# Antibody Fv design against a Pleosporales GATA-type domain-containing protein

The surface this Fv covers spans a helix, several strands and adjoining loops of a GATA-type domain-containing protein from Pleosporales, and it mixes basic and hydrophobic side chains. All structures and effects here come from a prediction model and may not reflect real binding.

Target: MASESHQHSKEPSNPNASESPFKVTMQYDPQGEWTLHRLESATSFGCGQCNKQKKAKLVATRHGQWDDLCCNGCYGLLLSKGK

Starting Fv: VH: QVQLQQSAAELARPGASVKMSCKASGYIFTIFGMHWIKQRPGQGLEWIGYIDPGAGETEYNQKFRDKTTLTADKSSSTAYMQLSSLTSEDSAVYYCARDIDYDTGMYYWGQGTLVTVSA VL: QAVVTQESALTTSPGETVTLTCRSSTGAVTEDNAANWVQEKPDHLFTGLIGGTDDRVPGVPARFSGSLIGDKAALTITGAQTEDEAIYFCALWHEGSWVFGGGTKLTVL

A model of the two together, with the target as the first chain:
Amino acid sequence: MASESHQHSKEPSNPNASESPFKVTMQYDPQGEWTLHRLESATSFGCGQCNKQKKAKLVATRHGQWDDLCCNGCYGLLLSKGK
Amino acid sequence: QVQLQQSAAELARPGASVKMSCKASGYIFTIFGMHWIKQRPGQGLEWIGYIDPGAGETEYNQKFRDKTTLTADKSSSTAYMQLSSLTSEDSAVYYCARDIDYDTGMYYWGQGTLVTVSA
Amino acid sequence: QAVVTQESALTTSPGETVTLTCRSSTGAVTEDNAANWVQEKPDHLFTGLIGGTDDRVPGVPARFSGSLIGDKAALTITGAQTEDEAIYFCALWHEGSWVFGGGTKLTVL
């Protein structure tokens, strides 16, 4: 009944999700296969979509997996194309 | 295409408050952050702060923390900046600018809102 | 507070390569400063060019490139065009704040 206080918590939405190698402070609502995460601090990672090194607080995972990451720029483009 | 449409110029008295808007279109508002920047003639640019509309999180330049309030309305895809306790030093053009990744910058800019504070 | 310093003015000619620099008072500019380059044309028309040191904004001409050179961030315009006459600002990320340089006025003669 009074569960709205937990709708914005950082809980995994996929029970098969791998553990994050980074400290996640917020998880956005999933969009299809993709979940955007906010990290505690700007973090270096490679984006599997554009193949560039990024330093950012936002990173997306596909199917809850942290081994093939997507930067926020590419995530936005993927959502635009997916309608 | 990404577009940021800012609200009209403001004329205000010292001590008053103004609230300006930045309406976004051409992208999903909640997945990109919004920066605010101040430009005074001859003084260059100053970064005011940032809001993540999806998370509702803000960060401020310490200089502006007690001067400004950044908010966003997801349903209208609009970011807002309120300036309080206006002085002549607040007379400036204020810009919103969208990022792509939090730390990568200010990529798409609005046209600016002129604020004039006059006794 | 960090101070970000740019050349006040530079002059080039169409077809020439010109490099604008961006220096931090706190030390060498690195990838952690996520250097941004923004162009201002008349009537307060601002266009982002480069973010994250070397990431070109979609739609920006390929003649614009960003890099780190020595202790500074750099914007290089390879084959300058007359329409590149503008003011160019850099911004560096310093511990929770973006800090803008004073801007470089580029004249293309």

HC and LC mark the binder's heavy and light chains, each numbered sequentially; residues with neither label belong to the target. The starting design, which has no reliable pose, is the first baseline.

Step 1. Replacing HC glutamate 59 to aspartate and HC tyrosine 102 to serine leaves predicted binding about the same. HC Ser102 hydrogen bonds to the Lys57 backbone without evident benefit, and HC Asp59 finds no lasting partner. The baseline stays.

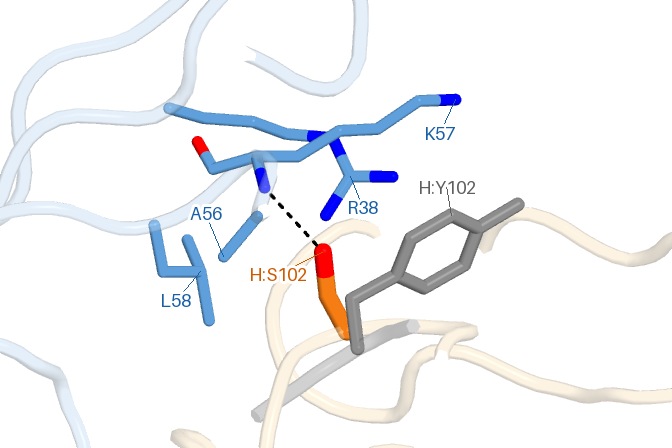
HC tyrosine 102 to serine near Arg38, Ala56, Lys57 and Leu58, with the old side chain gray, the new one orange and target residues blue. Each close-up shows one of several predicted models, with close polar atoms joined by dashes; the discussion ignores those that don't recur across predictions.

Step 2. HC tyrosine 102 to aspartate, HC aspartate 103 to serine and HC tyrosine 107 to phenylalanine give a better predicted binder, the new baseline. In CDR-H3, HC Asp102 rests against Ala56 and hydrogen bonds to the Lys57 and Leu58 backbone. HC Ser103 grazes Lys54 through Ala56, while HC Phe107 makes no consistent contact. A short carboxylate suits backbone amides and may anchor the loop, though its contribution is not isolated.

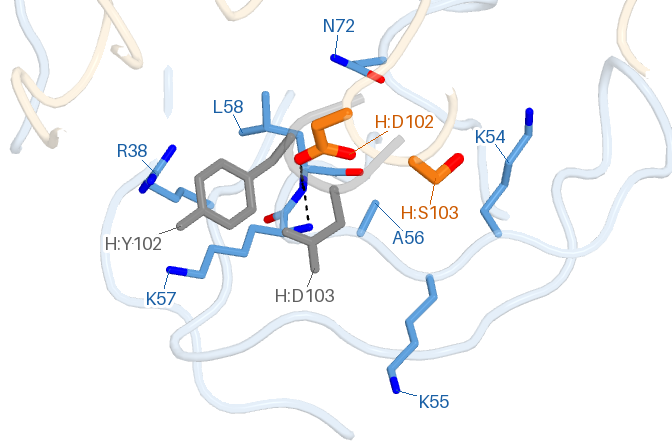
HC tyrosine 102 to aspartate and aspartate 103 to serine, with Lys54 through Leu58.

Step 3. HC glycine 54 to asparagine, HC alanine 55 to leucine and HC aspartate 101 to threonine are predicted to diminish binding sharply and are dropped. No dependable pose remains. Threonine cannot reproduce the HC Asp101 salt bridge to Lys54, and the larger CDR-H2 residues may crowd the space near Met26, Tyr28 and Arg38.

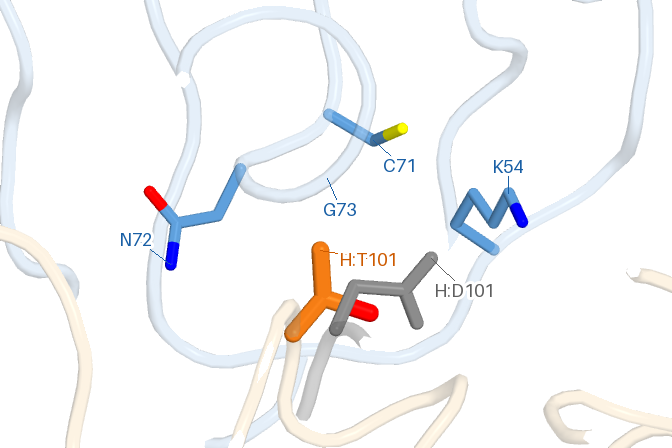
HC aspartate 101 to threonine, with Lys54, Asn72 and Gly73.

Step 4. With HC phenylalanine 32 to tyrosine, HC aspartate 101 to phenylalanine and LC aspartate 55 to serine, predicted affinity falls steeply. The pose becomes uncertain, and the baseline holds. Lost charge pairing is a plausible cause: both aspartates pair with Lys54 in the baseline, and LC Asp55 also with Lys52. The tyrosine adds a hydroxyl to a ring that lies against Gly73.

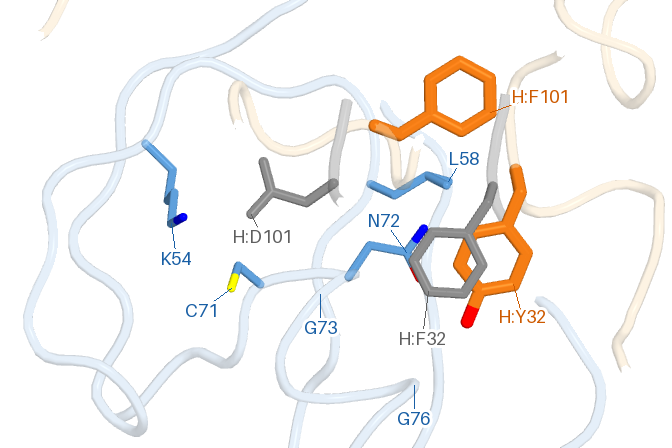
HC aspartate 101 to phenylalanine and phenylalanine 32 to tyrosine, with Lys54, Asn72, Gly73 and Gly76.

Step 5. HC tyrosine 50 to serine and HC threonine 104 to serine are predicted to boost binding, and both are kept. Neither serine holds a contact, and of the old residues only HC Thr104 even brushes the target, at Lys54. HC Asp102 gains packing on Lys57 while HC Asp101 loses its packing on Lys54, so any benefit is probably indirect.

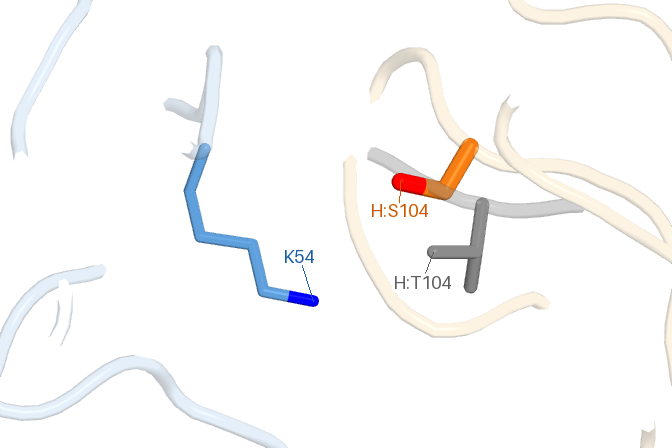
HC threonine 104 to serine, with Lys54.

Step 6. HC isoleucine 31 to asparagine, HC aspartate 102 to asparagine and LC aspartate 55 to tryptophan make a much poorer predicted binder, which is set aside. It has no reliable placement. In the baseline, HC Ile31 nestles against Leu36 and Tyr75, a hydrophobic spot ill suited to an amide. The other replacements remove negative charge beside Lys52, Lys54 and Lys57.

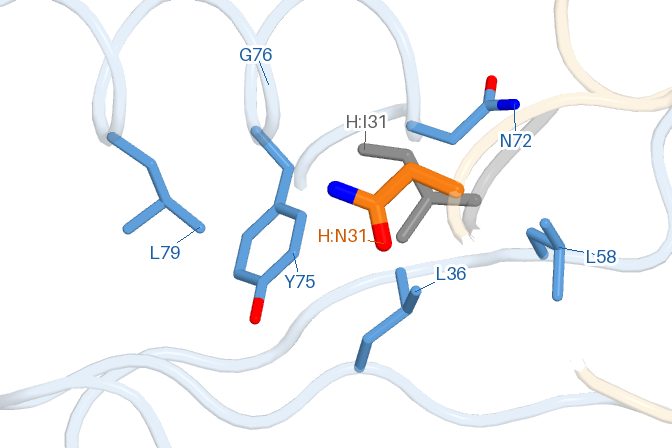
HC isoleucine 31 to asparagine, laid onto the earlier pose, near Leu36, Asn72 and Tyr75.

Step 7. The variant with HC isoleucine 31 to asparagine, HC alanine 55 to serine and HC serine 103 to phenylalanine is predicted to bind far worse. It has no settled pose and is discarded. Polar groups replace the nonpolar ones touching Leu36, Tyr75 and Arg38, and phenylalanine lacks the hydroxyl that likely links HC Ser103 to the Lys55 backbone.

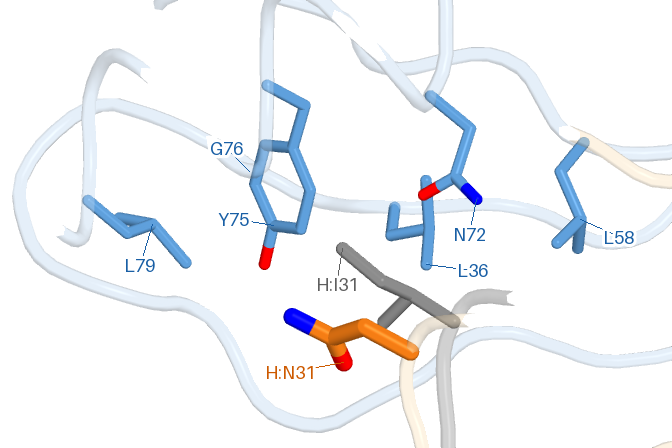
HC isoleucine 31 to asparagine, with Leu36, Leu58, Asn72 and Tyr75.

Step 8. After HC glycine 54 to threonine, HC serine 103 to glycine and LC aspartate 32 to leucine, predicted affinity falls a long way. The pose is unresolved, and the baseline stands. HC Gly54 only skims Met26 and Tyr28, and LC Asp32 only skims Lys55. The loss may reflect altered loop shape or the missing HC Ser103 hydroxyl.

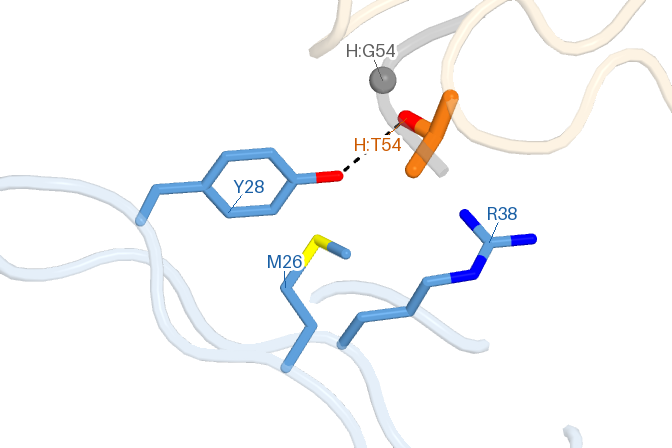
HC glycine 54 to threonine, with Met26, Tyr28 and Arg38.

Step 9. HC phenylalanine 32 to tyrosine, LC aspartate 32 to glutamate and LC aspartate 55 to lysine are predicted to diminish binding greatly. No trustworthy pose emerges, and none is retained. LC Lys55 would bring positive charge to Lys52 and Lys54 in place of salt bridges. That repulsion seems the likeliest cause, though the new hydroxyl near Asn72 and Gly73 could contribute.

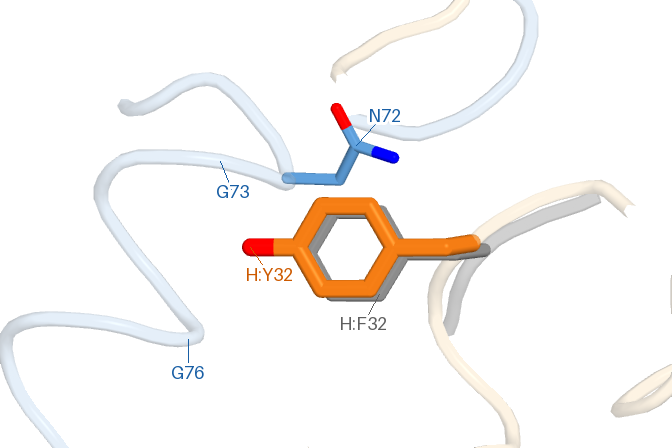
HC phenylalanine 32 to tyrosine, with Asn72, Gly73 and Gly76.

Step 10. HC threonine 30 to serine with HC aspartate 101 to tyrosine yields a far poorer predicted binder, leaving the baseline unchanged. HC position 30 grazes Tyr28 either way. HC Asp101 only lightly touches Lys54 and Asn72 in this baseline, whereas the tyrosine leans on Gly73. Added bulk or lost charge may matter more than these contacts suggest.

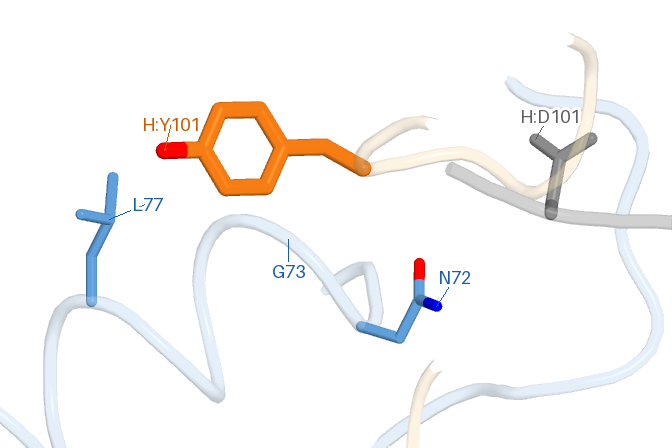
HC aspartate 101 to tyrosine near Asn72, Gly73 and Leu77, with the old binder laid onto the new pose.

Step 11. With HC threonine 30 to arginine, HC aspartate 102 to tyrosine and HC serine 103 to aspartate, the Fv is predicted to bind worse, so the baseline stays. The pose moves: HC Tyr102 meets Arg38 and Leu58, HC Asp103 pairs with Lys57, and HC Arg30 brushes Gln31 and Leu79. These contacts apparently do not repay the loss of HC Asp52 and HC Ala55 packing on Arg38, or of the LC Asp55 bridge to Lys52.

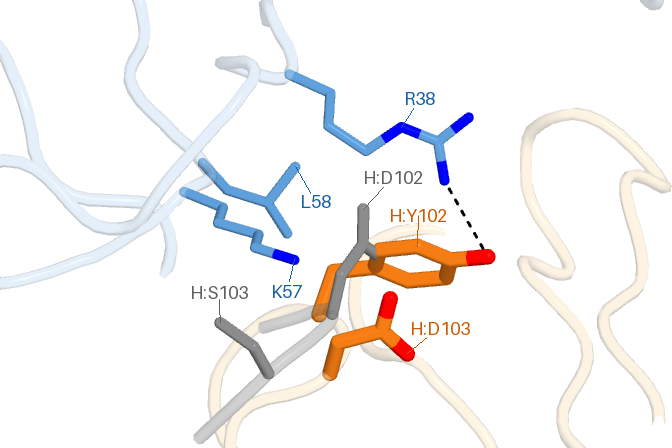
HC aspartate 102 to tyrosine and serine 103 to aspartate near Arg38, Lys57 and Leu58, with the old binder laid onto the new pose.

Step 12. Predicted affinity falls heavily on replacing HC glutamate 57 to tyrosine and HC serine 103 to arginine, and neither is kept. HC Tyr57 still lies against Arg38 but cannot form the salt bridge. HC Arg103 trades a backbone hydrogen bond for packing on Lys55, and HC Ala55 leaves Arg38. Both replacements make the binder more positive, which probably suits this basic surface poorly.

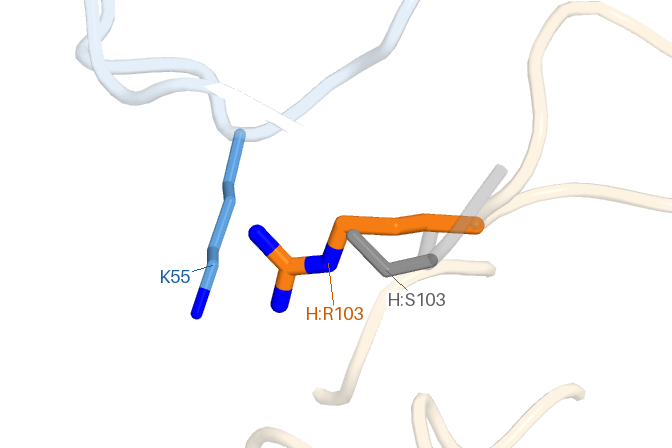
HC serine 103 to arginine, with Lys55.

Step 13. HC isoleucine 31 to leucine and HC isoleucine 100 to glycine produce a poorer predicted binder, which is not adopted. Leucine keeps Tyr75 and the backbone hydrogen bond to Asn72 but misses Leu36. Glycine gives up a faint Asn72 contact and may loosen CDR-H3, as HC Asp102 slips from Lys57 toward Lys54.

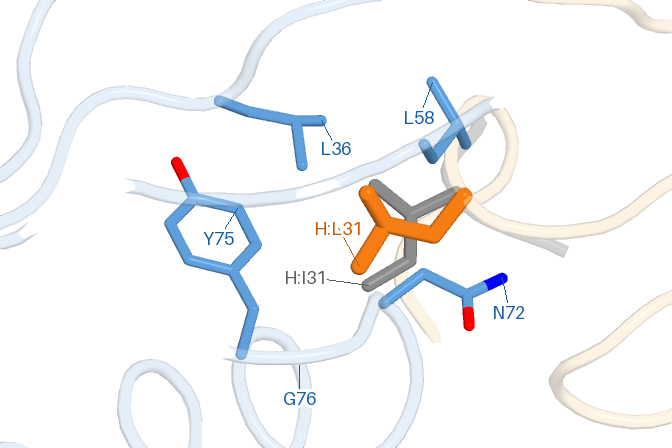
HC isoleucine 31 to leucine, with Leu36, Asn72 and Tyr75.

Step 14. HC glycine 33 to alanine and HC methionine 106 to serine are predicted to boost binding, making a new baseline. Neither position steadily touches the target before or after. However, the HC Asp102 backbone now hydrogen bonds to Asn72 and HC Ser103 packs against Lys54, suggesting a better seated CDR-H3.

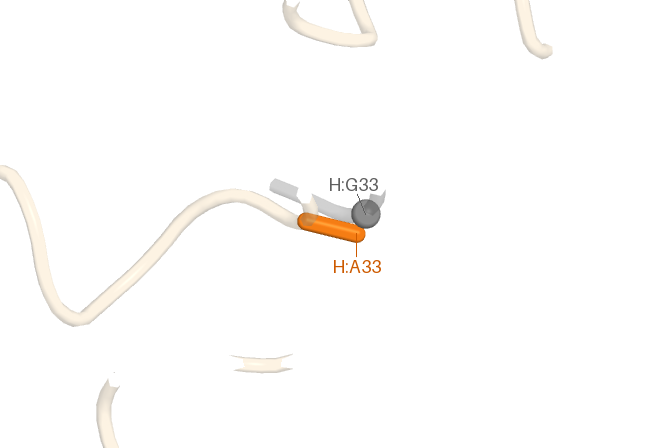
HC glycine 33 to alanine, with no target residue close enough to draw.

Step 15. The Fv carrying HC aspartate 101 to histidine and HC serine 103 to methionine is predicted to bind worse and is dropped. Histidine hydrogen bonds and packs to Lys54, probably a weaker substitute for the baseline's salt bridge. Methionine reaches Ala42 and Ala56 but forfeits the Lys55 backbone bond, and HC Ala55 loses Arg38.

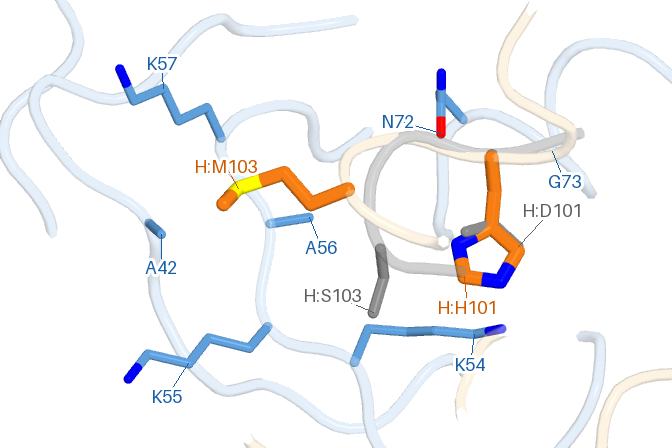
HC serine 103 to methionine and aspartate 101 to histidine, with Ala42, Lys54, Lys55 and Ala56.

Step 16. HC alanine 55 to serine, HC aspartate 101 to tyrosine and HC serine 103 to phenylalanine are predicted to diminish binding severely; the baseline remains. HC Ser55 only brushes Arg38, HC Tyr101 cannot salt bridge to Lys54, and HC Phe103 turns to Ala42. The binder shifts, perhaps pushed by the rings, and HC Asp102 loses its backbone bonds to Lys57 and Leu58.

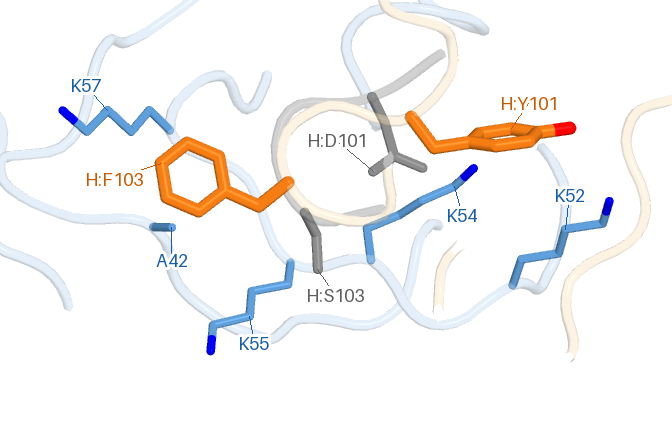
HC serine 103 to phenylalanine and aspartate 101 to tyrosine near Ala42, Lys54 and Lys55, with the old binder laid onto the new pose.

Step 17. With HC isoleucine 28 to threonine and LC histidine 94 to tyrosine, predicted affinity rises, and both are carried forward. HC Thr28 rests on Leu79 as isoleucine does, and LC position 94 has no stable contact in either form. HC Asp52 loses a hydrogen bond to Tyr28 and HC Glu57 stops packing on Arg38, so the contacts leave the gain unexplained.

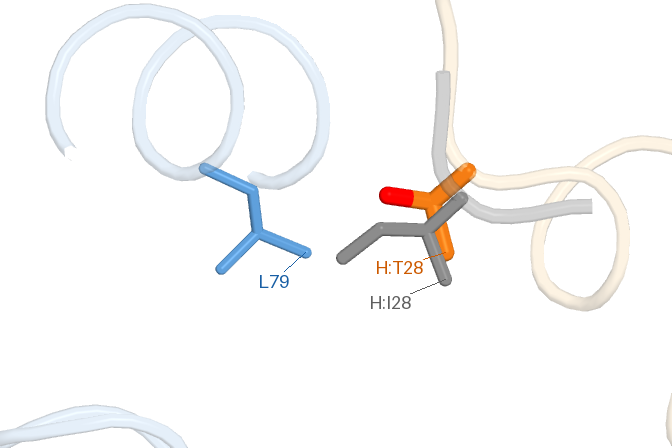
HC isoleucine 28 to threonine, with Leu79.

The best design combines steps 2, 5, 14 and 17. It is a far better predicted binder than the start, with a confidently modelled interface.

Final Fv: VH: QVQLQQSAAELARPGASVKMSCKASGYTFTIFAMHWIKQRPGQGLEWIGSIDPGAGETEYNQKFRDKTTLTADKSSSTAYMQLSSLTSEDSAVYYCARDIDDSSGSFYWGQGTLVTVSA VL: QAVVTQESALTTSPGETVTLTCRSSTGAVTEDNAANWVQEKPDHLFTGLIGGTDDRVPGVPARFSGSLIGDKAALTITGAQTEDEAIYFCALWYEGSWVFGGGTKLTVL

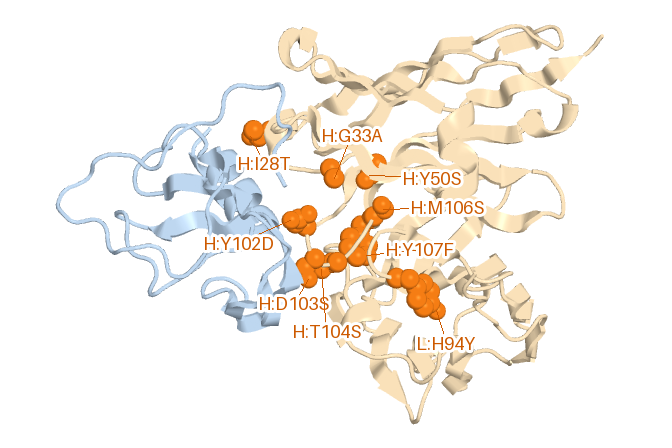
The final complex, with the target pale blue, the binder pale orange and side chains that differ from the start as orange spheres.

The predictions favor acidic side chains facing the target's basic patches: HC Asp52 at Arg38, HC Glu57 at Arg38 and Lys57, HC Asp101 at Lys54, and LC Asp55 at Lys52. They favor short polar residues along the backbone from Lys55 to Leu58, supplied by HC Asp102 and HC Ser103. On the helical side, they favor hydrophobic HC Ile31 against Leu36 and Tyr75 and HC Phe32 over Asn72, Gly73 and Gly76, with HC Thr28 sufficient at Leu79.

They disfavor removing or reversing the acidic charges, bulk at HC 101 to 103, a polar residue at HC 31, and enlarging HC Gly54 or HC Ala55. Every replacement is tested alongside others, so these preferences are inferred from recurring patterns.